Fitting a nanobody to an acidic helical surface

How does a binder grip a surface where carboxylates lie side by side with hydrocarbon? Charged groups are costly to pull out of water unless they find partners, while nonpolar patches need close cover. That is the problem at this largely helical site on our target, an MmcQ/YjbR family DNA-binding protein from Streptosporangiales. All the structures and binding outcomes here come from prediction, and none is measured.

The target sequence: MADGSQRDRVIAECLAKQGSVEDYPFGDEVAVFKVAGRMFALVPLGSPPASISLKCDPDLAVDLRGRYAAITAGYHLNKRHWNTIILDGSVPEEELLELIDHSYDLVVTRLTKAQRDELLP

The starting nanobody: QVQLQESGGGLVQPGGSLRLSCAASGFTVGNPKMGWFRQAPGKEREFVAASYQSIGFKNYADSVKGRFTISTDNAKNTVYLQMNSLNSGDTAVYYCAAKERGIFFTGDDHGIQYWGQGTQVTVSS

Predicted structure:
């Protein structure tokens, strides 16, 4: 499937995360996904190419940028902790979904135990 | 039936090393998310390390970074924890943990689908 299909898939995955809320703090052309008020994903909704920005361990972020031309430092985000991924099919779906999990886990790990307990269904 | 079986615990002097193993079976996915937790007497179970195999990422608790290494042998469905420079604060029962899908909460044990029986690590002079 084309990159538009990947955008829909990553949006669905972001929304499926426990406690995830969709917000538009930068205007209606960029979807931001948050847990407990903290961003873990950012998805531009405008013209191609489709992309997603995700929080990432700094060492992994550098490694991923070396492995994939589609992965670069976070656009208008902290470049040490964020990557932007072009959804052109070059990053496999399984890896994309696991990178979303990774970003979510990095945010959740910084929450208090009480906040994490509230995320349980 | 998913089963996790830990081994390799024991008594070790401060500064010593141990290698824990966790043999996994019964998973329907090829690369389940796997990790290690530990529990010291009278304390809550805490995260130690996790492996995100498809992206090649390994996550560690701050207290073990640089001393512990998680690794895998996919042919044997086994995850390992190499523990170096052990100190008394590392004394605990160590549990293998796994999930087939979804989120691996790296700050606590909520949402873990499968646990091993545990293996005791004791660091004493």
């Amino acid at each position: 499937m084309a990159d538009g299909s990947q955008r829909d898939r990553v949006i669905a995955e972001c929304l499926a995360k426990q406690g995830s809320v969709e917000d538009y703090p930068f205007g209606d052309e960029v979807a931001v996904f948050k847990v407990a008020g903290r961003m873990f994903a950012l998805v531009p909704l405008g013209s191609p190419p489709a992309s997603i920005s995700l929080k990432c361990d700094p060492d992994l972020a550098v490694d991923l940028r070396g492995r994939y031309a589609a992965i670069t430092a976070g656009y208008h985000l902290n470049k040490r902790h964020w990557n932007t991924i072009i959804l052109d099919g070059s990053v496999p779906e399984e890896e994309l979904l696991e990178l979303i999990d990774h970003s979510y886990d990095l945010v959740v790990t910084r929450l208090t135990k009480a906040q994490r307990d509230e995320l349980l269904p | 039936q998913v089963q996790l079986q830990e081994s390799g615990g024991g008594l070790v002097q401060p500064g010593g090393s141990l290698r824990l193993s966790c043999a996994a079976s019964g998973f329907t996915v090829g690369n389940p998310k796997m990790g290690w937790f530990r529990q010291a007497p009278g304390k809550e179970r805490e995260f130690v390390a996790a492996s995100y195999q498809s992206i090649g990422f390994k996550n560690y608790a701050d207290s073990v970074k640089g001393r512990f290494t998680i690794s895998t042998d996919n042919a044997k469905n086994t995850v390992y924890l190499q523990m170096n420079s052990l100190n008394s604060g590392d004394t605990a029962v160590y549990y293998c943990a796994a999930k087939e899908r979804g989120i691996f909460f790296t700050g606590d044990d909520h949402g873990i689908q499968y646990w091993g029986q545990g293996t005791q690590v004791t660091v004493s002079s």

Each round changes binder residues in the working design, our best so far, and is judged against it.

1. We begin with Phe57Thr in CDR2, where the phenylalanine rests against target Asp57, Leu60 and His102. Should this change be made, recognition is predicted to deteriorate. No reliable complex emerges, perhaps because threonine is too short to cover that patch.

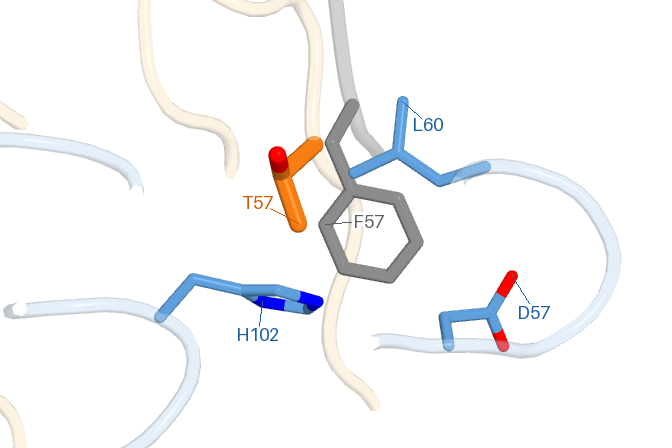
Phe57Thr beside target Asp57, Leu60 and His102, with the old side chain gray, the new one orange and target residues blue. Only one of the repeated predictions is pictured each time, with dashes for its possible hydrogen bonds; the discussion ignores those that don't recur across predictions.

2. Phe105His alters a CDR3 ring lying against target Val108. When it is introduced, the modelled complex is weaker. The binder has no dependable placement, so added polarity is only a possible cause.

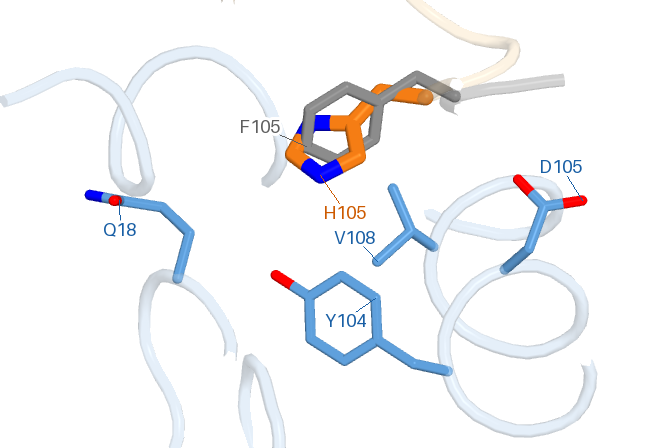
Phe105His with target Gln18, Tyr104, Asp105 and Val108.

3. Gly107Phe replaces a CDR3 glycine that has no steady target contact. Think of it as a predicted upgrade, which we carry forward. The ring meets target Thr109, and that added packing may explain the gain. Binder Lys33 and Arg101 also gain salt bridges to target Asp105 and Asp101 respectively, although some packing goes, including that of binder Phe105 against target Val108.

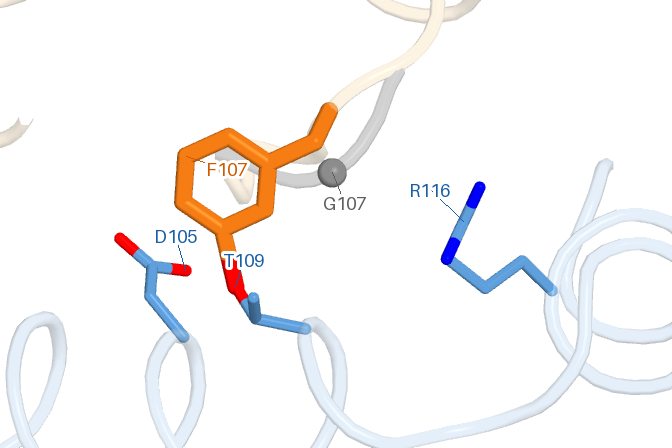
Gly107Phe with target Asp105, Thr109 and Arg116.

4. Next is Asn31Asp + Ser54Gly + Phe105Glu + Phe107Ser. Asn31 in CDR1 grazes target Glu94, Ser54 in CDR2 hydrogen-bonds to Glu94 and Glu98, the Phe105 backbone bonds to Asp105, and Phe107 touches Thr109. This binder is predicted to underperform the working design badly. It finds no convincing pose; new acids may be repelled by this acidic face, but no single change can be blamed.

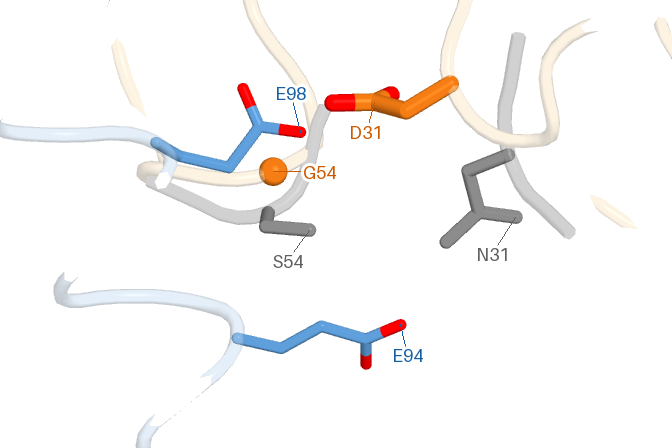
Ser54Gly and Asn31Asp with target Glu94 and Glu98.

5. Asp108Tyr replaces a CDR3 residue salt-bridged to target Arg116. As a result, computed affinity is essentially neither gained nor lost, and we keep aspartate. Tyrosine only brushes Arg116, suggesting that this bridge is dispensable.

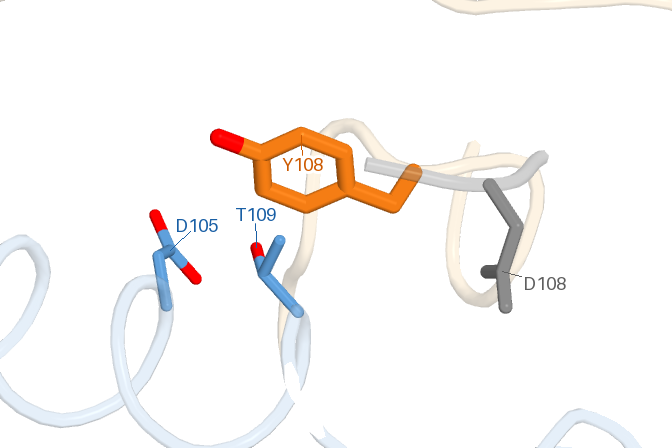
Asp108Tyr with target Asp105 and Thr109, the old binder laid onto the new pose.

6. Consider Tyr52Phe + Arg101Pro + Phe105Tyr + Phe107Ile. Tyr52 in CDR2 and the Phe105 backbone hydrogen-bond to target Asp105, Arg101 in CDR3 pairs with target Glu13 and Asp101, and Phe107 meets Thr109. Where these changes are made, predicted affinity slips steeply. There is no trustworthy complex to inspect, though lost polar partners and a loop constrained by proline are plausible causes.

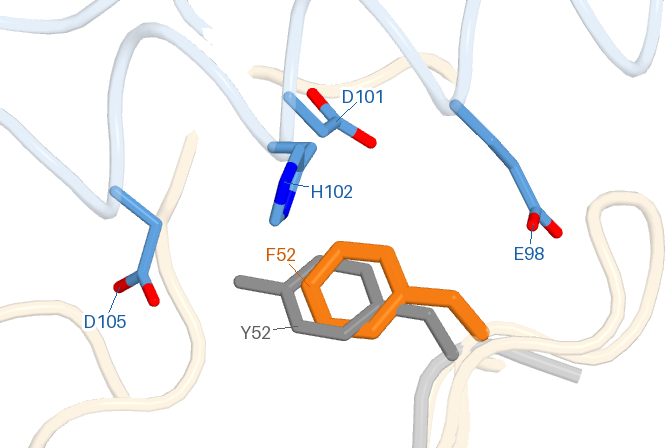
Tyr52Phe with target Glu98, Asp101, His102 and Asp105.

7. Now take Ile55Thr + Phe104Asp + Thr106Ser + Phe107Trp. Ile55 in CDR2 nestles among target Glu95, Glu98, Leu99 and His102. In CDR3, Phe104 touches target Tyr104, Thr106 skims Val108 and Arg116, and Phe107 contacts Thr109. Should these changes be made, recognition is expected to deteriorate sharply. The binder cannot be placed reliably, possibly because nonpolar packing is stripped from both loops.

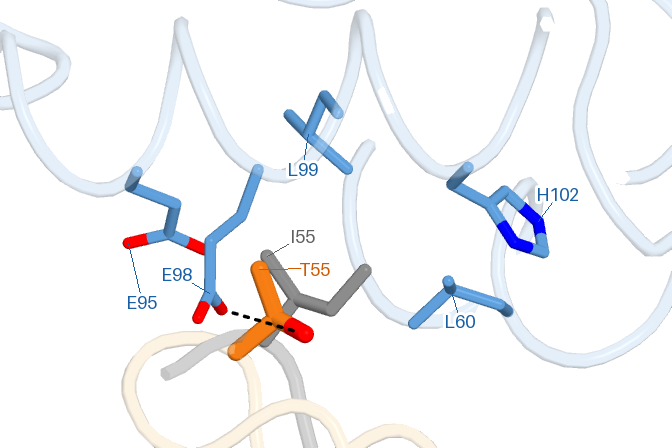
Ile55Thr with target Leu60, Glu95, Glu98, Leu99 and His102.

8. Gln53Arg changes a CDR2 residue that just reaches target Glu98. When it is introduced, the predicted complex is tighter, and arginine joins the working design. Its hydrogen bond to Glu98 comes from the backbone. No salt bridge appears, so any benefit from the charge probably acts at longer range.

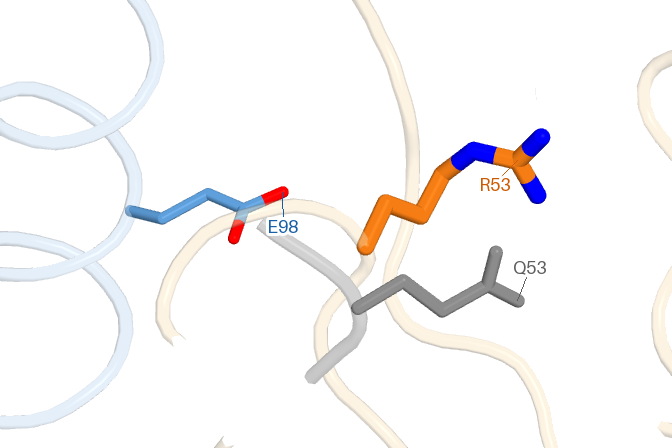
Gln53Arg with target Glu98.

9. This round brings Ile55Val + Arg101Tyr + Gly102Arg + Thr106Ile. Ile55 packs around target Leu99 and His102, Arg101 bridges to Glu13 and Asp101, Gly102 bonds backbone to backbone with Gln18, and Thr106 touches Val108 and Thr109. Think of the set as a large predicted downgrade. Val55 loses target His102, Tyr101 lies against Leu97 and Glu98, and Ile106 has no steady partner. Arg102 picks up target Glu13 but drops Gln18, so relocating the charge apparently cannot offset the combined losses.

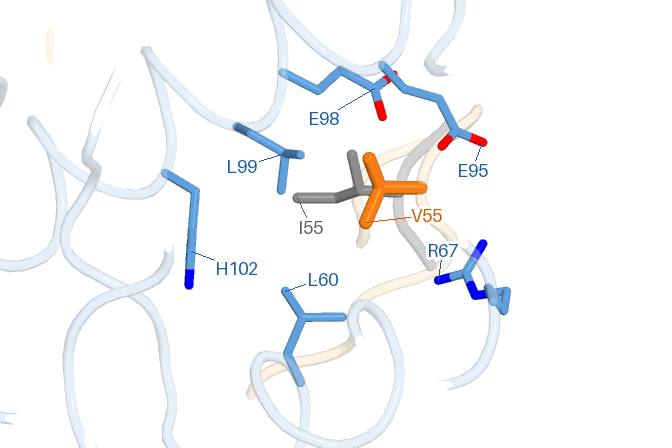
Ile55Val with target Leu60, Arg67, Glu95, Glu98, Leu99 and His102.

10. We turn to Arg53Gly + Ser54Arg + Phe57Asn + Asp108Trp. The Arg53 and Ser54 backbones bond to target Glu98, Phe57 covers the Leu60 patch, and Asp108 pairs with Arg116. This binder is computed to fall far short of the working design. No credible pose results; disruption of CDR2 is a reasonable guess, but the effects cannot be separated.

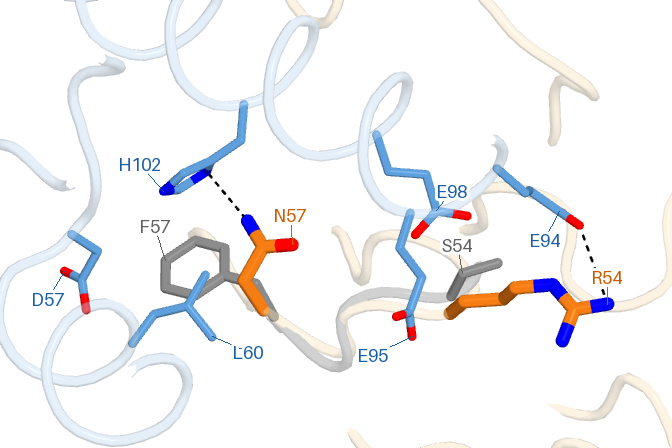
Ser54Arg and Phe57Asn with target Asp57, Leu60, Glu94, Glu95, Glu98 and His102.

11. Tyr52His swaps a ring that lies against target Glu98, Asp101 and His102 and hydrogen-bonds to Asp105. As a result, predicted affinity is lost. Histidine keeps only the His102 contact, probably because it is too short to reach the aspartate.

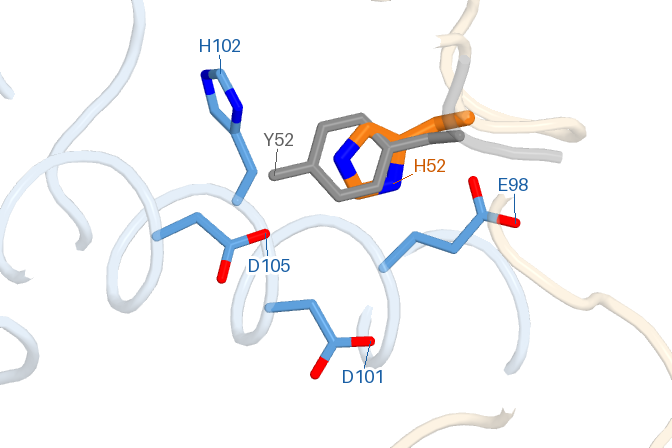
Tyr52His with target Glu98, Asp101, His102 and Asp105.

12. Tyr52Phe, now alone, removes just the hydroxyl from that same partner of target Asp105. Where it is made, modelled affinity drops a long way. Phenylalanine scarcely contacts Asp105 and loses the ring's former packing, which suggests that the hydroxyl both satisfies the carboxylate and holds the ring in place.

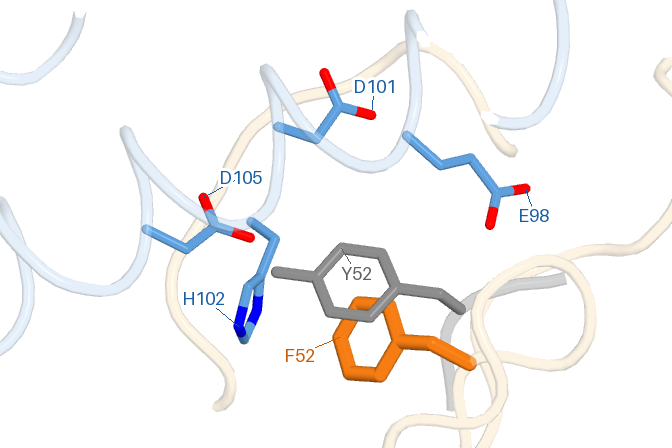
Tyr52Phe with target Glu98, Asp101, His102 and Asp105.

13. Next comes Lys33Arg + Phe57His + Lys99His + Thr106Gln. Lys33 in CDR1 now only grazes target Asp105, Phe57 covers Asp57, Leu60 and His102, Lys99 in CDR3 has no steady partner, and Thr106 touches Val108 and Thr109. Should these be made, recognition is predicted to improve greatly, and we keep all four. Arg33 forms a salt bridge with target Asp105, and Gln106 packs against and hydrogen-bonds to Arg116. His57 retains the old ring's contacts, His99 stays unengaged, and binder Pro32 settles onto target Glu98 and Asp101. Better polar pairing is a likely reason, but the credit belongs to the group.

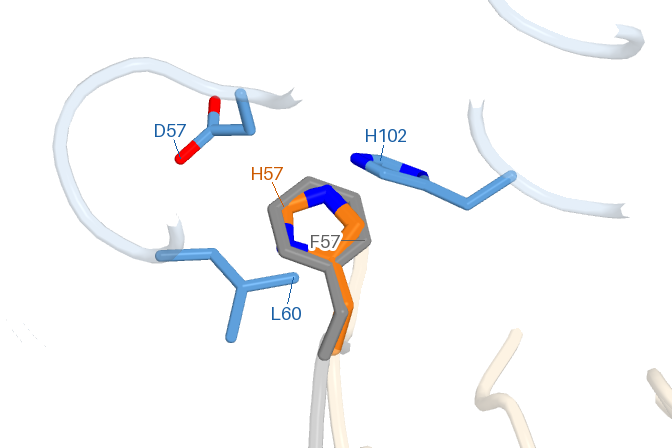
Phe57His with target Asp57, Leu60 and His102.

14. Arg101Tyr replaces an arginine that now touches target Leu97 and bridges to Glu13, Glu94 and Asp101. When it is introduced, the computed complex is much weaker. Tyrosine makes no lasting target contact, implying that this acidic cluster favors a flexible cation, even with target Lys17 nearby.

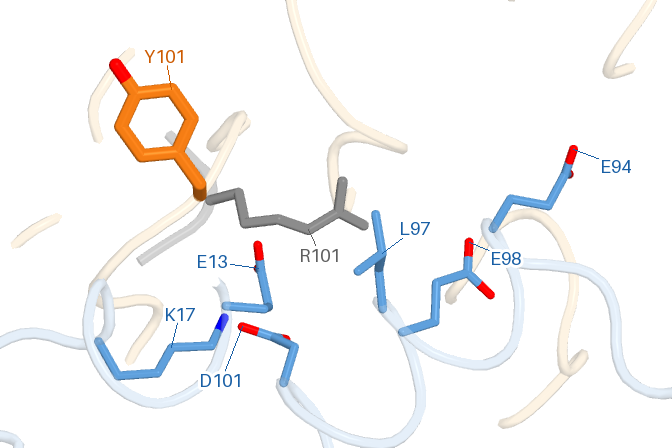
Arg101Tyr with target Glu13, Lys17, Glu94, Leu97, Glu98 and Asp101.

15. Take Tyr52Ser + Arg53Asn + Gly102Pro + Phe104Tyr. Tyr52 bonds to target Asp105, Arg53 brushes Glu98, and Gly102 bonds to the Gln18 backbone. Binder Phe104 sits among target Tyr104, Val108, Arg116, Leu119 and Leu120. Think of this as a major downgrade in predicted binding. With no settled pose, we can only suspect serine's short reach, proline's missing amide hydrogen, or a hydroxyl entering a largely nonpolar patch.

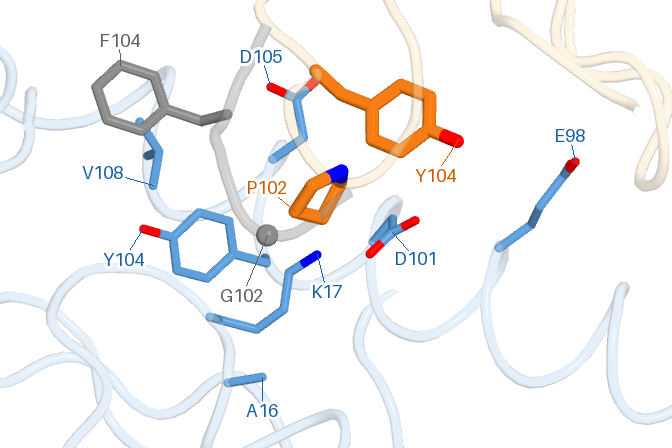
Phe104Tyr and Gly102Pro with target Ala16, Lys17, Glu98, Asp101, Tyr104, Asp105 and Val108.

16. His57Tyr exchanges the ring against target Asp57, Leu60 and His102. This binder is expected to underperform the working design by a wide margin. Tyrosine touches the same residues, so its own contacts do not explain the result. Binder Pro32 loses its packing, hinting that the longer side chain shifts the fit.

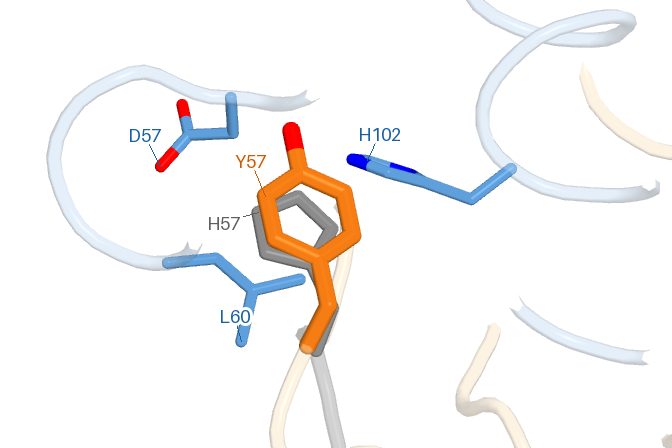
His57Tyr with target Asp57, Leu60 and His102.

17. Arg33Ile replaces the CDR1 residue salt-bridged to target Asp105. As a result, much predicted affinity is lost. Isoleucine merely skims target Asp101 and Asp105, and neighboring binder Pro32 loses its contacts. Reach and positive charge both seem useful here.

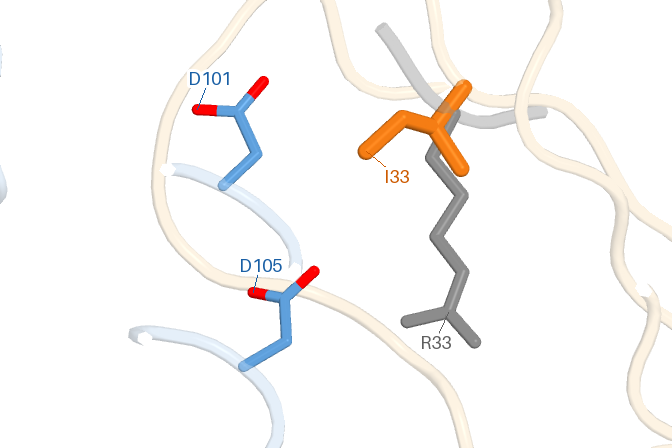
Arg33Ile with target Asp101 and Asp105.

18. Ile103Glu changes a CDR3 residue in light contact with target Gln18, Tyr104 and Pro121. Where it is made, computed affinity falls sharply. Glutamate keeps only a faint touch on Gln18, and binder Pro32 again loses its packing. The direct losses are small, so an unpaired negative charge near an acidic target may be the larger cost.

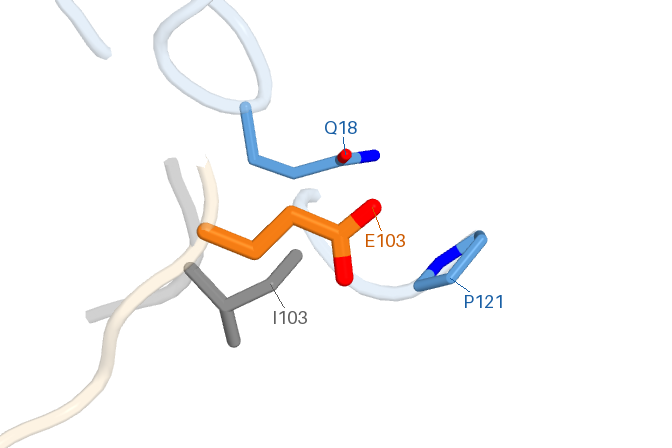
Ile103Glu with target Gln18 and Pro121.

The best design overall is that of round 13, carrying Lys33Arg + Gln53Arg + Phe57His + Lys99His + Thr106Gln + Gly107Phe. It is predicted to bind far better than the starting nanobody, with a confidently modelled interface.

Its sequence: QVQLQESGGGLVQPGGSLRLSCAASGFTVGNPRMGWFRQAPGKEREFVAASYRSIGHKNYADSVKGRFTISTDNAKNTVYLQMNSLNSGDTAVYYCAAHERGIFFQFDDHGIQYWGQGTQVTVSS

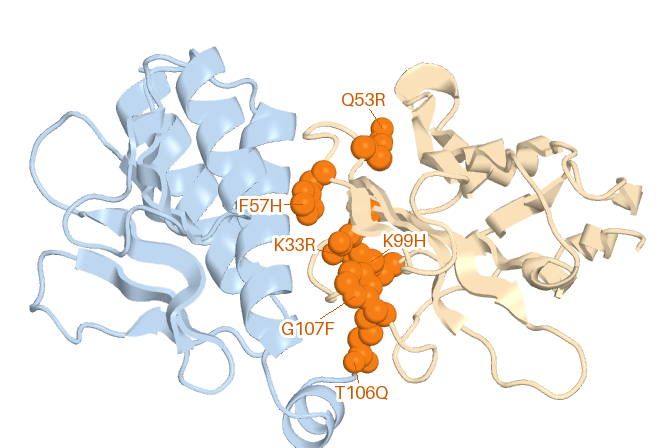
The whole final complex, with the target pale blue, the binder pale orange and side chains that differ from the start as orange spheres.

So what does this target want? The predictions favor long, positive side chains for its acids: binder Arg33 for target Asp105, and binder Arg101 for target Glu13, Glu94 and Asp101. In CDR2 they favor Tyr52 with its hydroxyl, arginine at 53, and a compact ring at 57, where histidine and phenylalanine are never compared in isolation. Binder Ser54 and Ile55 hold the region around target Glu98, though neither is tested alone.

In CDR3, the predictions prefer phenylalanine to glycine at 107 and to histidine at 105. The best model also uses binder Gly102 for backbone pairing, Phe104 for nonpolar cover and Gln106 to engage target Arg116, although these positions are only changed in groups. Binder position 108 looks more forgiving.

The changes to avoid, by these predictions, are uncharged replacements at binder positions 33 and 101, losing the hydroxyl at 52, threonine or tyrosine at 57, and an acid at 103, even though that position hardly touches the target.